# Mutating a minibinder against a phage head-tail connector protein

The target is the phage gp6-like head-tail connector protein from Endozoicomonas montiporae.

Target sequence: MQFLTLDQIKQQLRIELDNTDEDSYLELIGSAAESAVESYLNRSLYADEVPDDDSTGLVIKNHIQMAMLLIVTDFHENRCDTAEQTERTVPPLAERLLSAHRIINL

Starting binder sequence: PSRAERRYAMIRRFFRNVAELFGKSEAEFDAFWERVGPIVEETARRGLPAPSDEALDEVVEAVEELRGEPIPGLRPLIRFVFAINQ

Structure prediction before any mutation:
Amino acid sequence: MQFLTLDQIKQQLRIELDNTDEDSYLELIGSAAESAVESYLNRSLYADEVPDDDSTGLVIKNHIQMAMLLIVTDFHENRCDTAEQTERTVPPLAERLLSAHRIINL
Amino acid sequence: PSRAERRYAMIRRFFRNVAELFGKSEAEFDAFWERVGPIVEETARRGLPAPSDEALDEVVEAVEELRGEPIPGLRPLIRFVFAINQ
Repeated sequence: MQFLTLDQIKQQLRIELDNTDEDSYLELIGSAAESAVESYLNRSLYADEVPDDDSTGLVIKNHIQMAMLLIVTDFHENRCDTAEQTERTVPPLAERLLSAHRIINL
Repeated sequence: PSRAERRYAMIRRFFRNVAELFGKSEAEFDAFWERVGPIVEETARRGLPAPSDEALDEVVEAVEELRGEPIPGLRPLIRFVFAINQ
């Protein structure tokens, strides 16, 4: 994970910080959520500064990180197989947090 | 890059990050990708929301072999990764 920490994910999911039973799975979910946000935005995210050679980069903000945590929550709490739906997208509240930052391919 | 090429690259990046998380070398990832890469390429090229059930099972098996043990909940997670990168 590049932006999320296990402690942030455990706090979001209300898992005790010293409970390590699911750490590997939580890291996988976190990595999937980070990938989802960058894919949705069509932009690379950076912790501090956007490099001069990346004209579409974005410095991560609290609400972008919140969107990542909402995706983690949606996936962890709703273990229903997403194949039951014909389309799987970013959850609506997470999408609302992200939409203003999205770059649309032309 | 085309939409299919971008989708392939994003999904490959996810699995590269997974290999790093598992502490696997570049060579171990390359071997994994020989098995999984064609599935990702076909899914992206055909514009499918997810691999077939059989191909998805193959990807799940490859990831669990890369880890060295089963991962409960992996199958719906992998399907999610394919779907969000459409």

All structures and binding effects here are computed predictions, not experimental measurements.

## 1. Mutant P49F+P76F

The binder's Pro49, in a loop, makes no lasting contact, while Pro76 in helix 4 rests on target Asp81. Consider P49F+P76F. Does it raise, lower or preserve binding?

Prediction: Lowers it. Phe49 grazes the target, and Phe76 meets target Phe75, Asn78 and Arg88. The binder's Arg6, Leu77 and Phe80 lose contacts, suggesting that the added bulk shifts the fit.

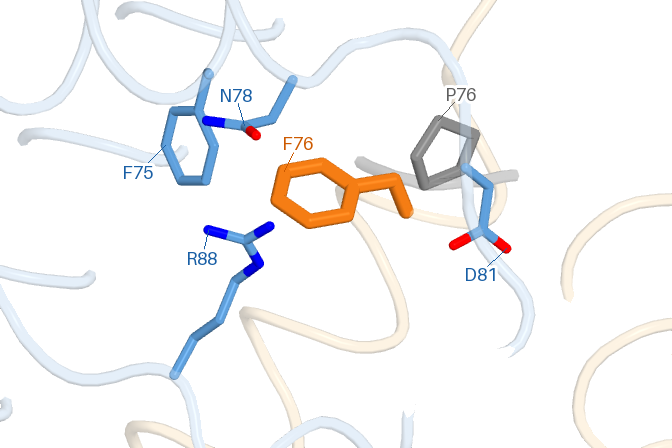
P76F, old side chain gray and new orange, with target Phe75, Asn78, Asp81 and Arg88 in blue. The close-ups each come from a single predicted structure, whose polar contacts are dashed; the discussion ignores those that don't recur across predictions.

## 2. Mutant P76S+I84V

In binder helix 4, Pro76 touches target Asp81 and Ile84 covers target Ala36. Is P76S+I84V likely to harm binding?

Prediction: No, likely neutral. Both contacts survive, and Val84's backbone hydrogen-bonds to target Ser39. These small side chains seem tolerated, but the starting design stays.

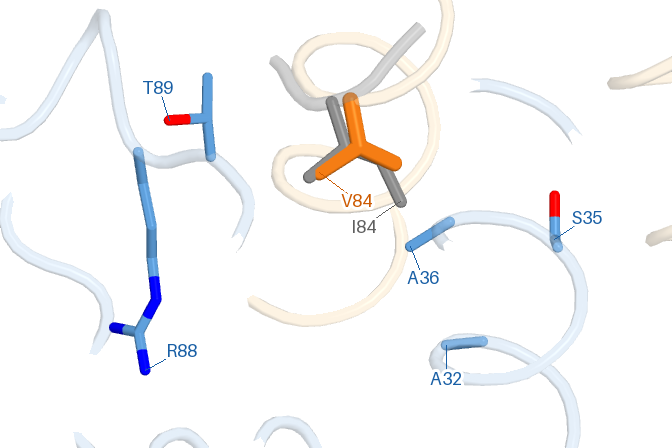
I84V with target Ala32, Ser35 and Ala36.

## 3. Mutant N17H+I71V+P76F

The binder's Asn17 (helix 1) and Ile71 (loop) skim target Gln2 and Leu28 respectively, and Pro76 meets target Asp81. Is binding gained or reduced with N17H+I71V+P76F?

Prediction: Reduced. His17 settles against target Gln2, Val71 stays marginal, and Phe76 reaches target Phe75 and Asn78. Shared with mutant 1, P76F is a suspect, though not an isolated one.

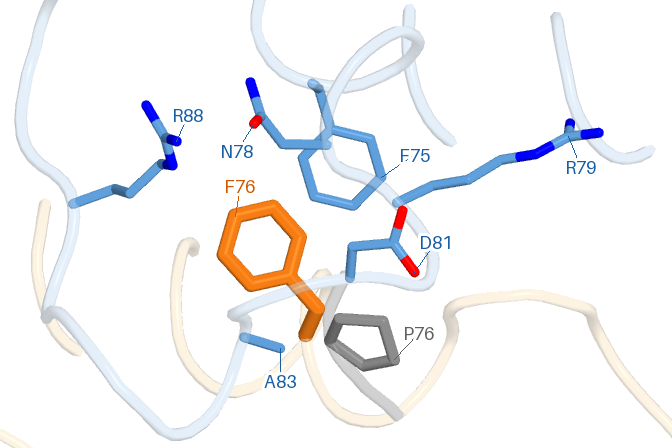
P76F with target Phe75, Asn78 and Asp81.

## 4. Mutant R13I+F14L+P76K

In binder helix 1, Arg13 forms a salt bridge with target Glu38, and Phe14 covers target Ser31 and Ala32. Pro76 touches target Asp81. Does R13I+F14L+P76K outperform the best design so far?

Prediction: No, it underperforms badly. No reliable bound arrangement emerges, so blaming the loss of charge or ring remains a guess.

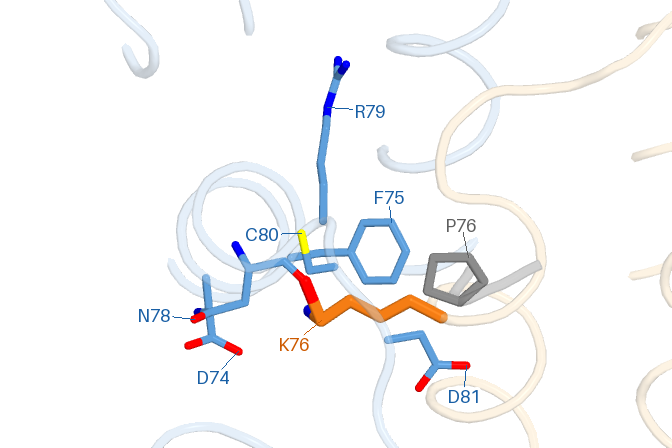
P76K with target Phe75, Asn78 and Asp81.

## 5. Mutant R67Q+R79N

Binder Arg67, in helix 3, grazes target Ser24, and binder Arg79, in helix 4, pairs with target Asp81. What is the effect of R67Q+R79N on binding?

Prediction: Negative. Two positive charges go, but the binder's placement is too uncertain for contacts to explain the result.

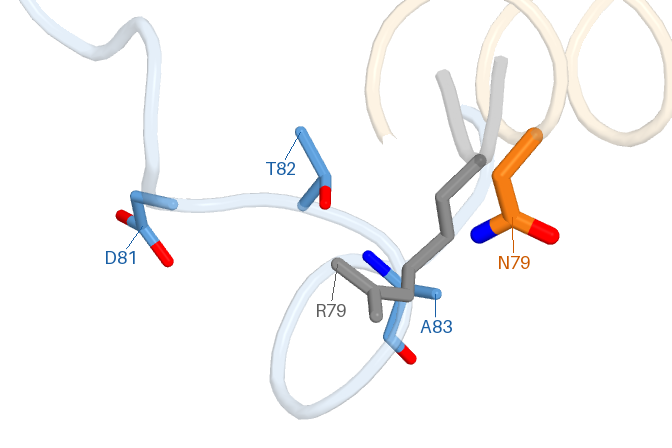
R79N with target Asp81, Thr82 and Ala83.

## 6. Mutant F80L+N85S

In binder helix 4, Phe80 nestles among target Ala32, Ile71, Phe75 and Arg88, and Asn85 hydrogen-bonds to target Ser39. Does F80L+N85S raise, lower or preserve binding?

Prediction: Lowers it. Leu80 keeps only target Phe75 and Arg88, and Ser85 loses the hydrogen bond. Either replacement may be too short to reach its partners.

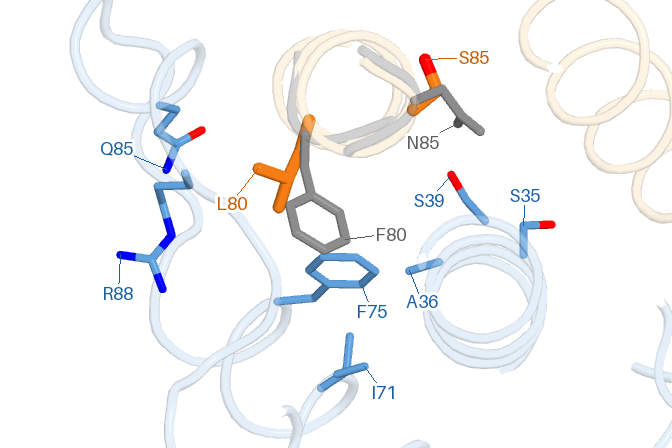
F80L+N85S with target Ser39, Ile71, Phe75 and Arg88.

## 7. Mutant L21F+I84V

Leu21 in binder helix 1 lies against target Glu27 and Leu28, and Ile84 against target Ala36. Is L21F+I84V likely to harm binding?

Prediction: No, likely beneficial, and both mutations are carried forward. Phe21 spans target Ser24 and Glu27, while Val84 keeps target Ala36 and adds a backbone hydrogen bond to Ser39. Valine may let the helix sit closer, though mutant 2's neutral result hints that Phe21 contributes.

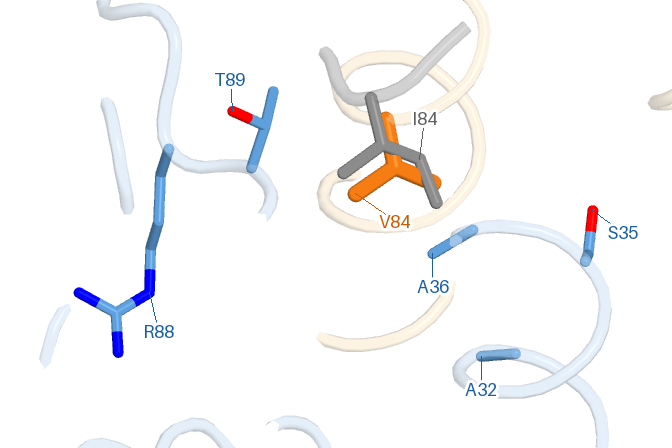
I84V with target Ser35, Ala36 and Thr89.

## 8. Mutant R13K+R79G

Binder Arg13 pairs with target Glu38, while binder Arg79 now only skims target Thr82. Is binding gained or reduced with R13K+R79G?

Prediction: Neither; it is about unchanged, and the mutations are not kept. Lys13 preserves the salt bridge and Gly79 grazes target Thr86, so apparently little of value is lost.

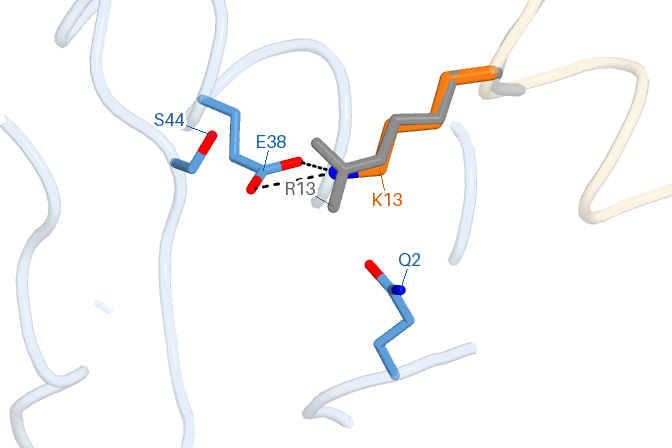
R13K with target Gln2, Glu38 and Ser44.

## 9. Mutant R13M+V84F

Binder Arg13 bridges to target Glu38, and Val84 meets target Ala36 and Ser39. Does R13M+V84F outperform the best design so far?

Prediction: No, it falls far short. Met13 cannot form the salt bridge. Phe84 gains target Arg88, Thr89 and Val90 but loses its backbone bond to Ser39. The extra packing seemingly cannot repay the polar losses.

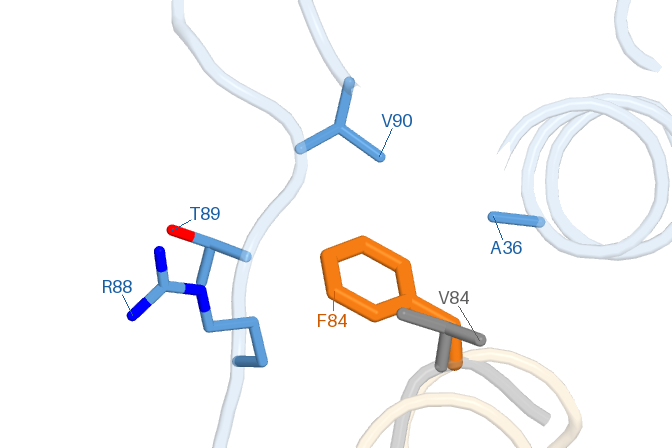
V84F with target Ala36, Arg88, Thr89 and Val90.

## 10. Mutant P72R+L77T

The binder's loop residue Pro72 brushes target Tyr25, and Leu77 in helix 4 sits against target Leu28, Ile29 and Phe75. How does P72R+L77T affect binding?

Prediction: Positively, and both mutations stay. Arg72 lies along target Tyr25 and forms a salt bridge with target Glu22, perhaps outweighing repulsion from target Arg79. Thr77 keeps leucine's partners, and its smaller size may help the binder's Met10, Ile71 and Leu74 gain contacts.

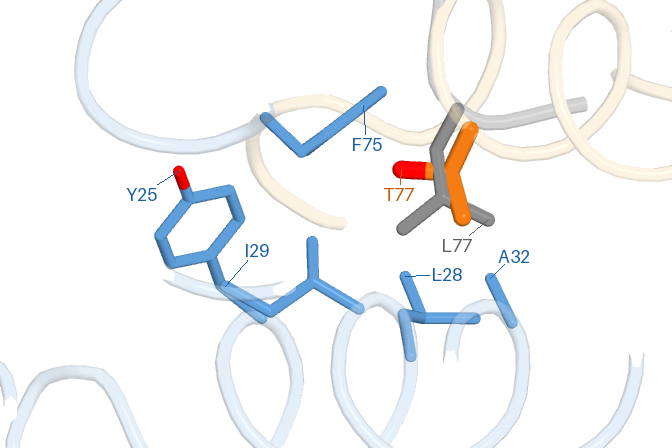
L77T with target Leu28, Ile29 and Phe75.

## 11. Mutant R6G+L74Y

Binder Arg6, in helix 1, hydrogen-bonds to target Asn42, and Leu74, in helix 4, touches target Leu28. Consider R6G+L74Y. Does it raise, lower or preserve binding?

Prediction: Lowers it sharply. Gly6 loses the hydrogen bond. Tyr74 still meets target Leu28, but packing elsewhere loosens. Glycine may weaken the helix, or tyrosine may crowd the interface.

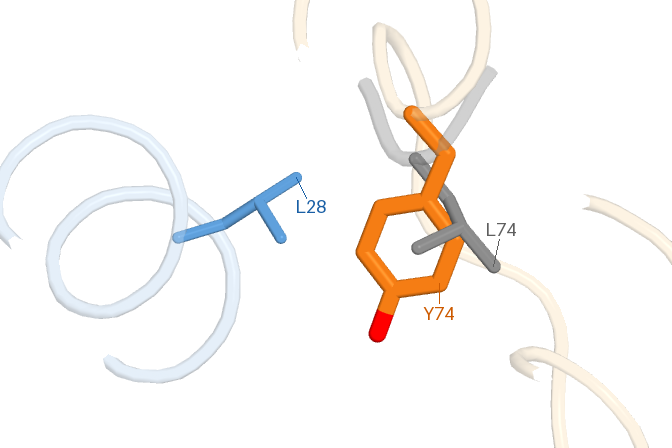
L74Y with target Leu28.

## 12. Mutant R12H+T77L+V84I

Binder Arg12, in helix 1, has no stable target partner. Thr77 touches target Leu28, Ile29 and Phe75, and Val84 meets target Ala36 and Ser39. Is R12H+T77L+V84I likely to harm binding?

Prediction: Yes, likely very harmful. Contacts at these positions are unchanged, but the binder's Met10, Ile71 and Arg72 lose packing. The larger side chains at 77 and 84 may prop the surfaces apart, although His12 could also matter.

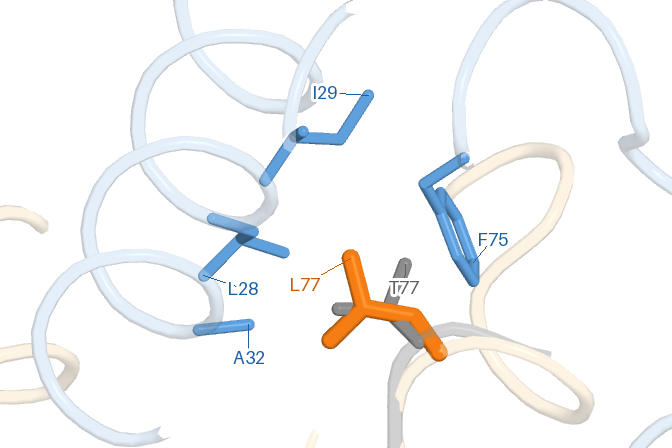
T77L with target Leu28, Ile29, Ala32 and Phe75.

## 13. Mutant R6Q+F80H

Binder Arg6 hydrogen-bonds to target Asn42, and Phe80 contacts target Ala32, Ala36, Ile71, Phe75 and Arg88. Is binding gained or reduced with R6Q+F80H?

Prediction: Reduced, despite new polar contacts elsewhere. Gln6 loses the hydrogen bond, and His80 retains only target Phe75 and Arg88. A smaller, polar ring probably suits this largely hydrophobic site less well.

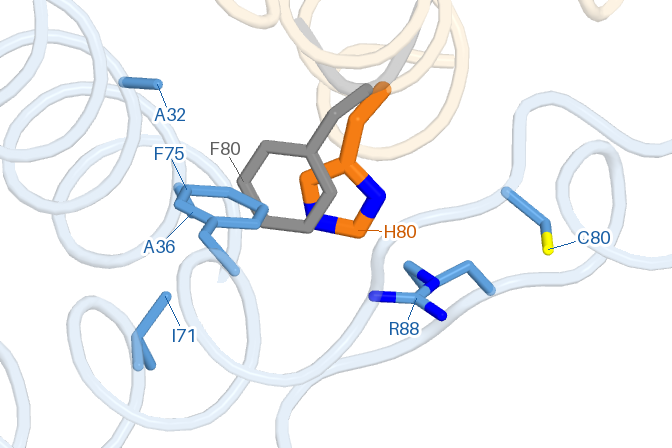
F80H with target Ala32, Ala36, Ile71, Phe75 and Arg88.

## 14. Mutant N17D+R72Y+T77S

Binder Asn17 grazes target Gln2, Arg72 engages target Glu22 and Tyr25, and Thr77 touches target Leu28, Ile29 and Phe75. Does N17D+R72Y+T77S outperform the best design so far?

Prediction: No, it underperforms by a wide margin. Asp17 stays peripheral, Tyr72 trades the salt bridge for packing against target Arg79, and Ser77 loses target Ile29. The missing charge and methyl group may both matter.

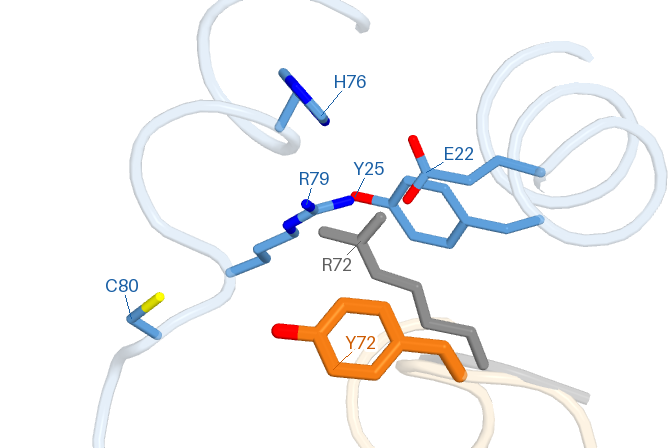
R72Y with target Glu22, Tyr25 and Arg79.

## 15. Mutant F21I+I71L+P76D

Binder Phe21 covers target Asp23, Ser24 and Glu27. Binder Ile71 touches target Ser24, and Pro76 now only skims target Phe75 and Cys80. What is the effect of F21I+I71L+P76D on binding?

Prediction: Positive, and all three mutations are kept. Ile21 retains just target Glu27, Leu71 spreads over target Ser24, Tyr25 and Leu28, and Asp76 forms a salt bridge with target Arg88. The charge pair and broader loop packing plausibly share the credit.

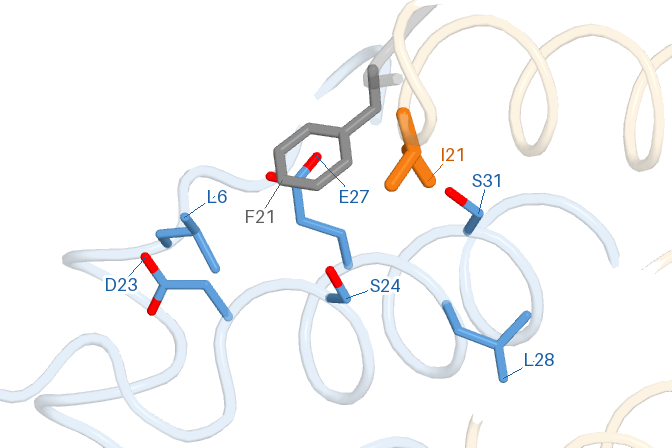
F21I with target Asp23, Ser24 and Glu27.

## 16. Mutant L74I+R75Q

In binder helix 4, Leu74 rests on target Leu28 and Arg75 brushes target Glu84. Does L74I+R75Q raise, lower or preserve binding?

Prediction: Lowers it. Ile74 keeps its partner and Gln75 has none, while the binder's Leu71 and Arg72 both lose target Tyr25. Isoleucine's branching near the backbone may disturb the adjoining loop.

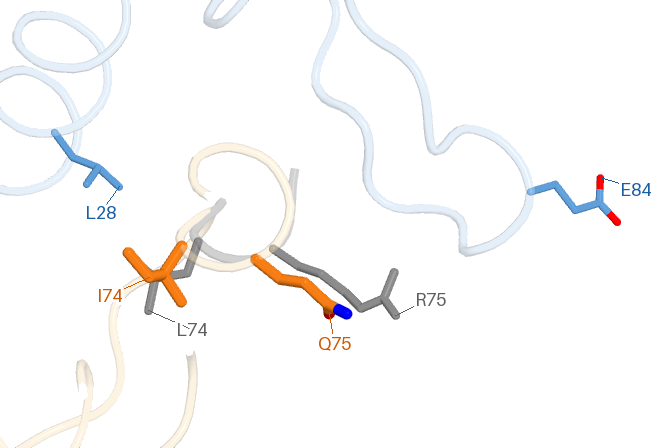
L74I+R75Q with target Leu28 and Glu84.

## What does this target want from a binder?

The best design is mutant 15, which carries L21I+I71L+P72R+P76D+L77T+I84V relative to the start. It is predicted to bind far better, with a confidently modelled interface.

Final sequence: PSRAERRYAMIRRFFRNVAEIFGKSEAEFDAFWERVGPIVEETARRGLPAPSDEALDEVVEAVEELRGEPLRGLRDTIRFVFAVNQ

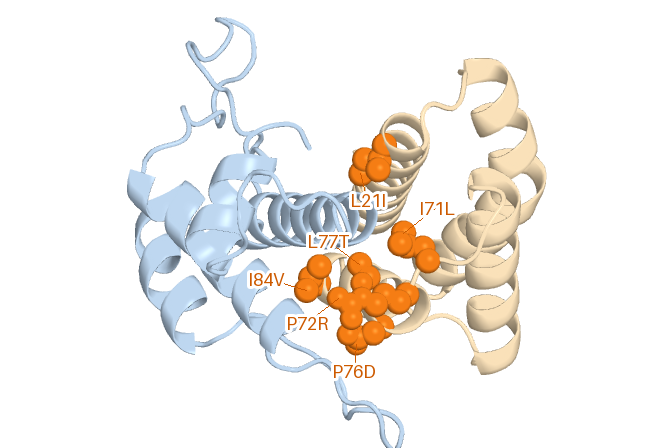
The final complex, target pale blue and binder pale orange, with side chains changed from the start as orange spheres.

Because mutations came in groups, individual preferences are inferences. In binder helix 1, the predictions favor Arg6 hydrogen-bonding to target Asn42, a positive charge at 13 facing target Glu38, and hydrophobic side chains at 10, 14 and 21. In the loop, they favor Leu71 and Arg72 against target Tyr25, with the arginine reaching target Glu22.

In helix 4, they favor Leu74 on target Leu28, Asp76 opposite target Arg88, Phe80 in the hydrophobic site around target Ile71 and Phe75, and Asn85 hydrogen-bonding to target Ser35 and Ser39. Compact, branched side chains suit binder positions 77, 81 and 84.

The predictions argue against removing the charge at binder position 13 or 72, shrinking Arg6 or Phe80, or placing aromatic rings at 74, 76 or 84. A bigger side chain can touch more of the target while the design as a whole fares worse.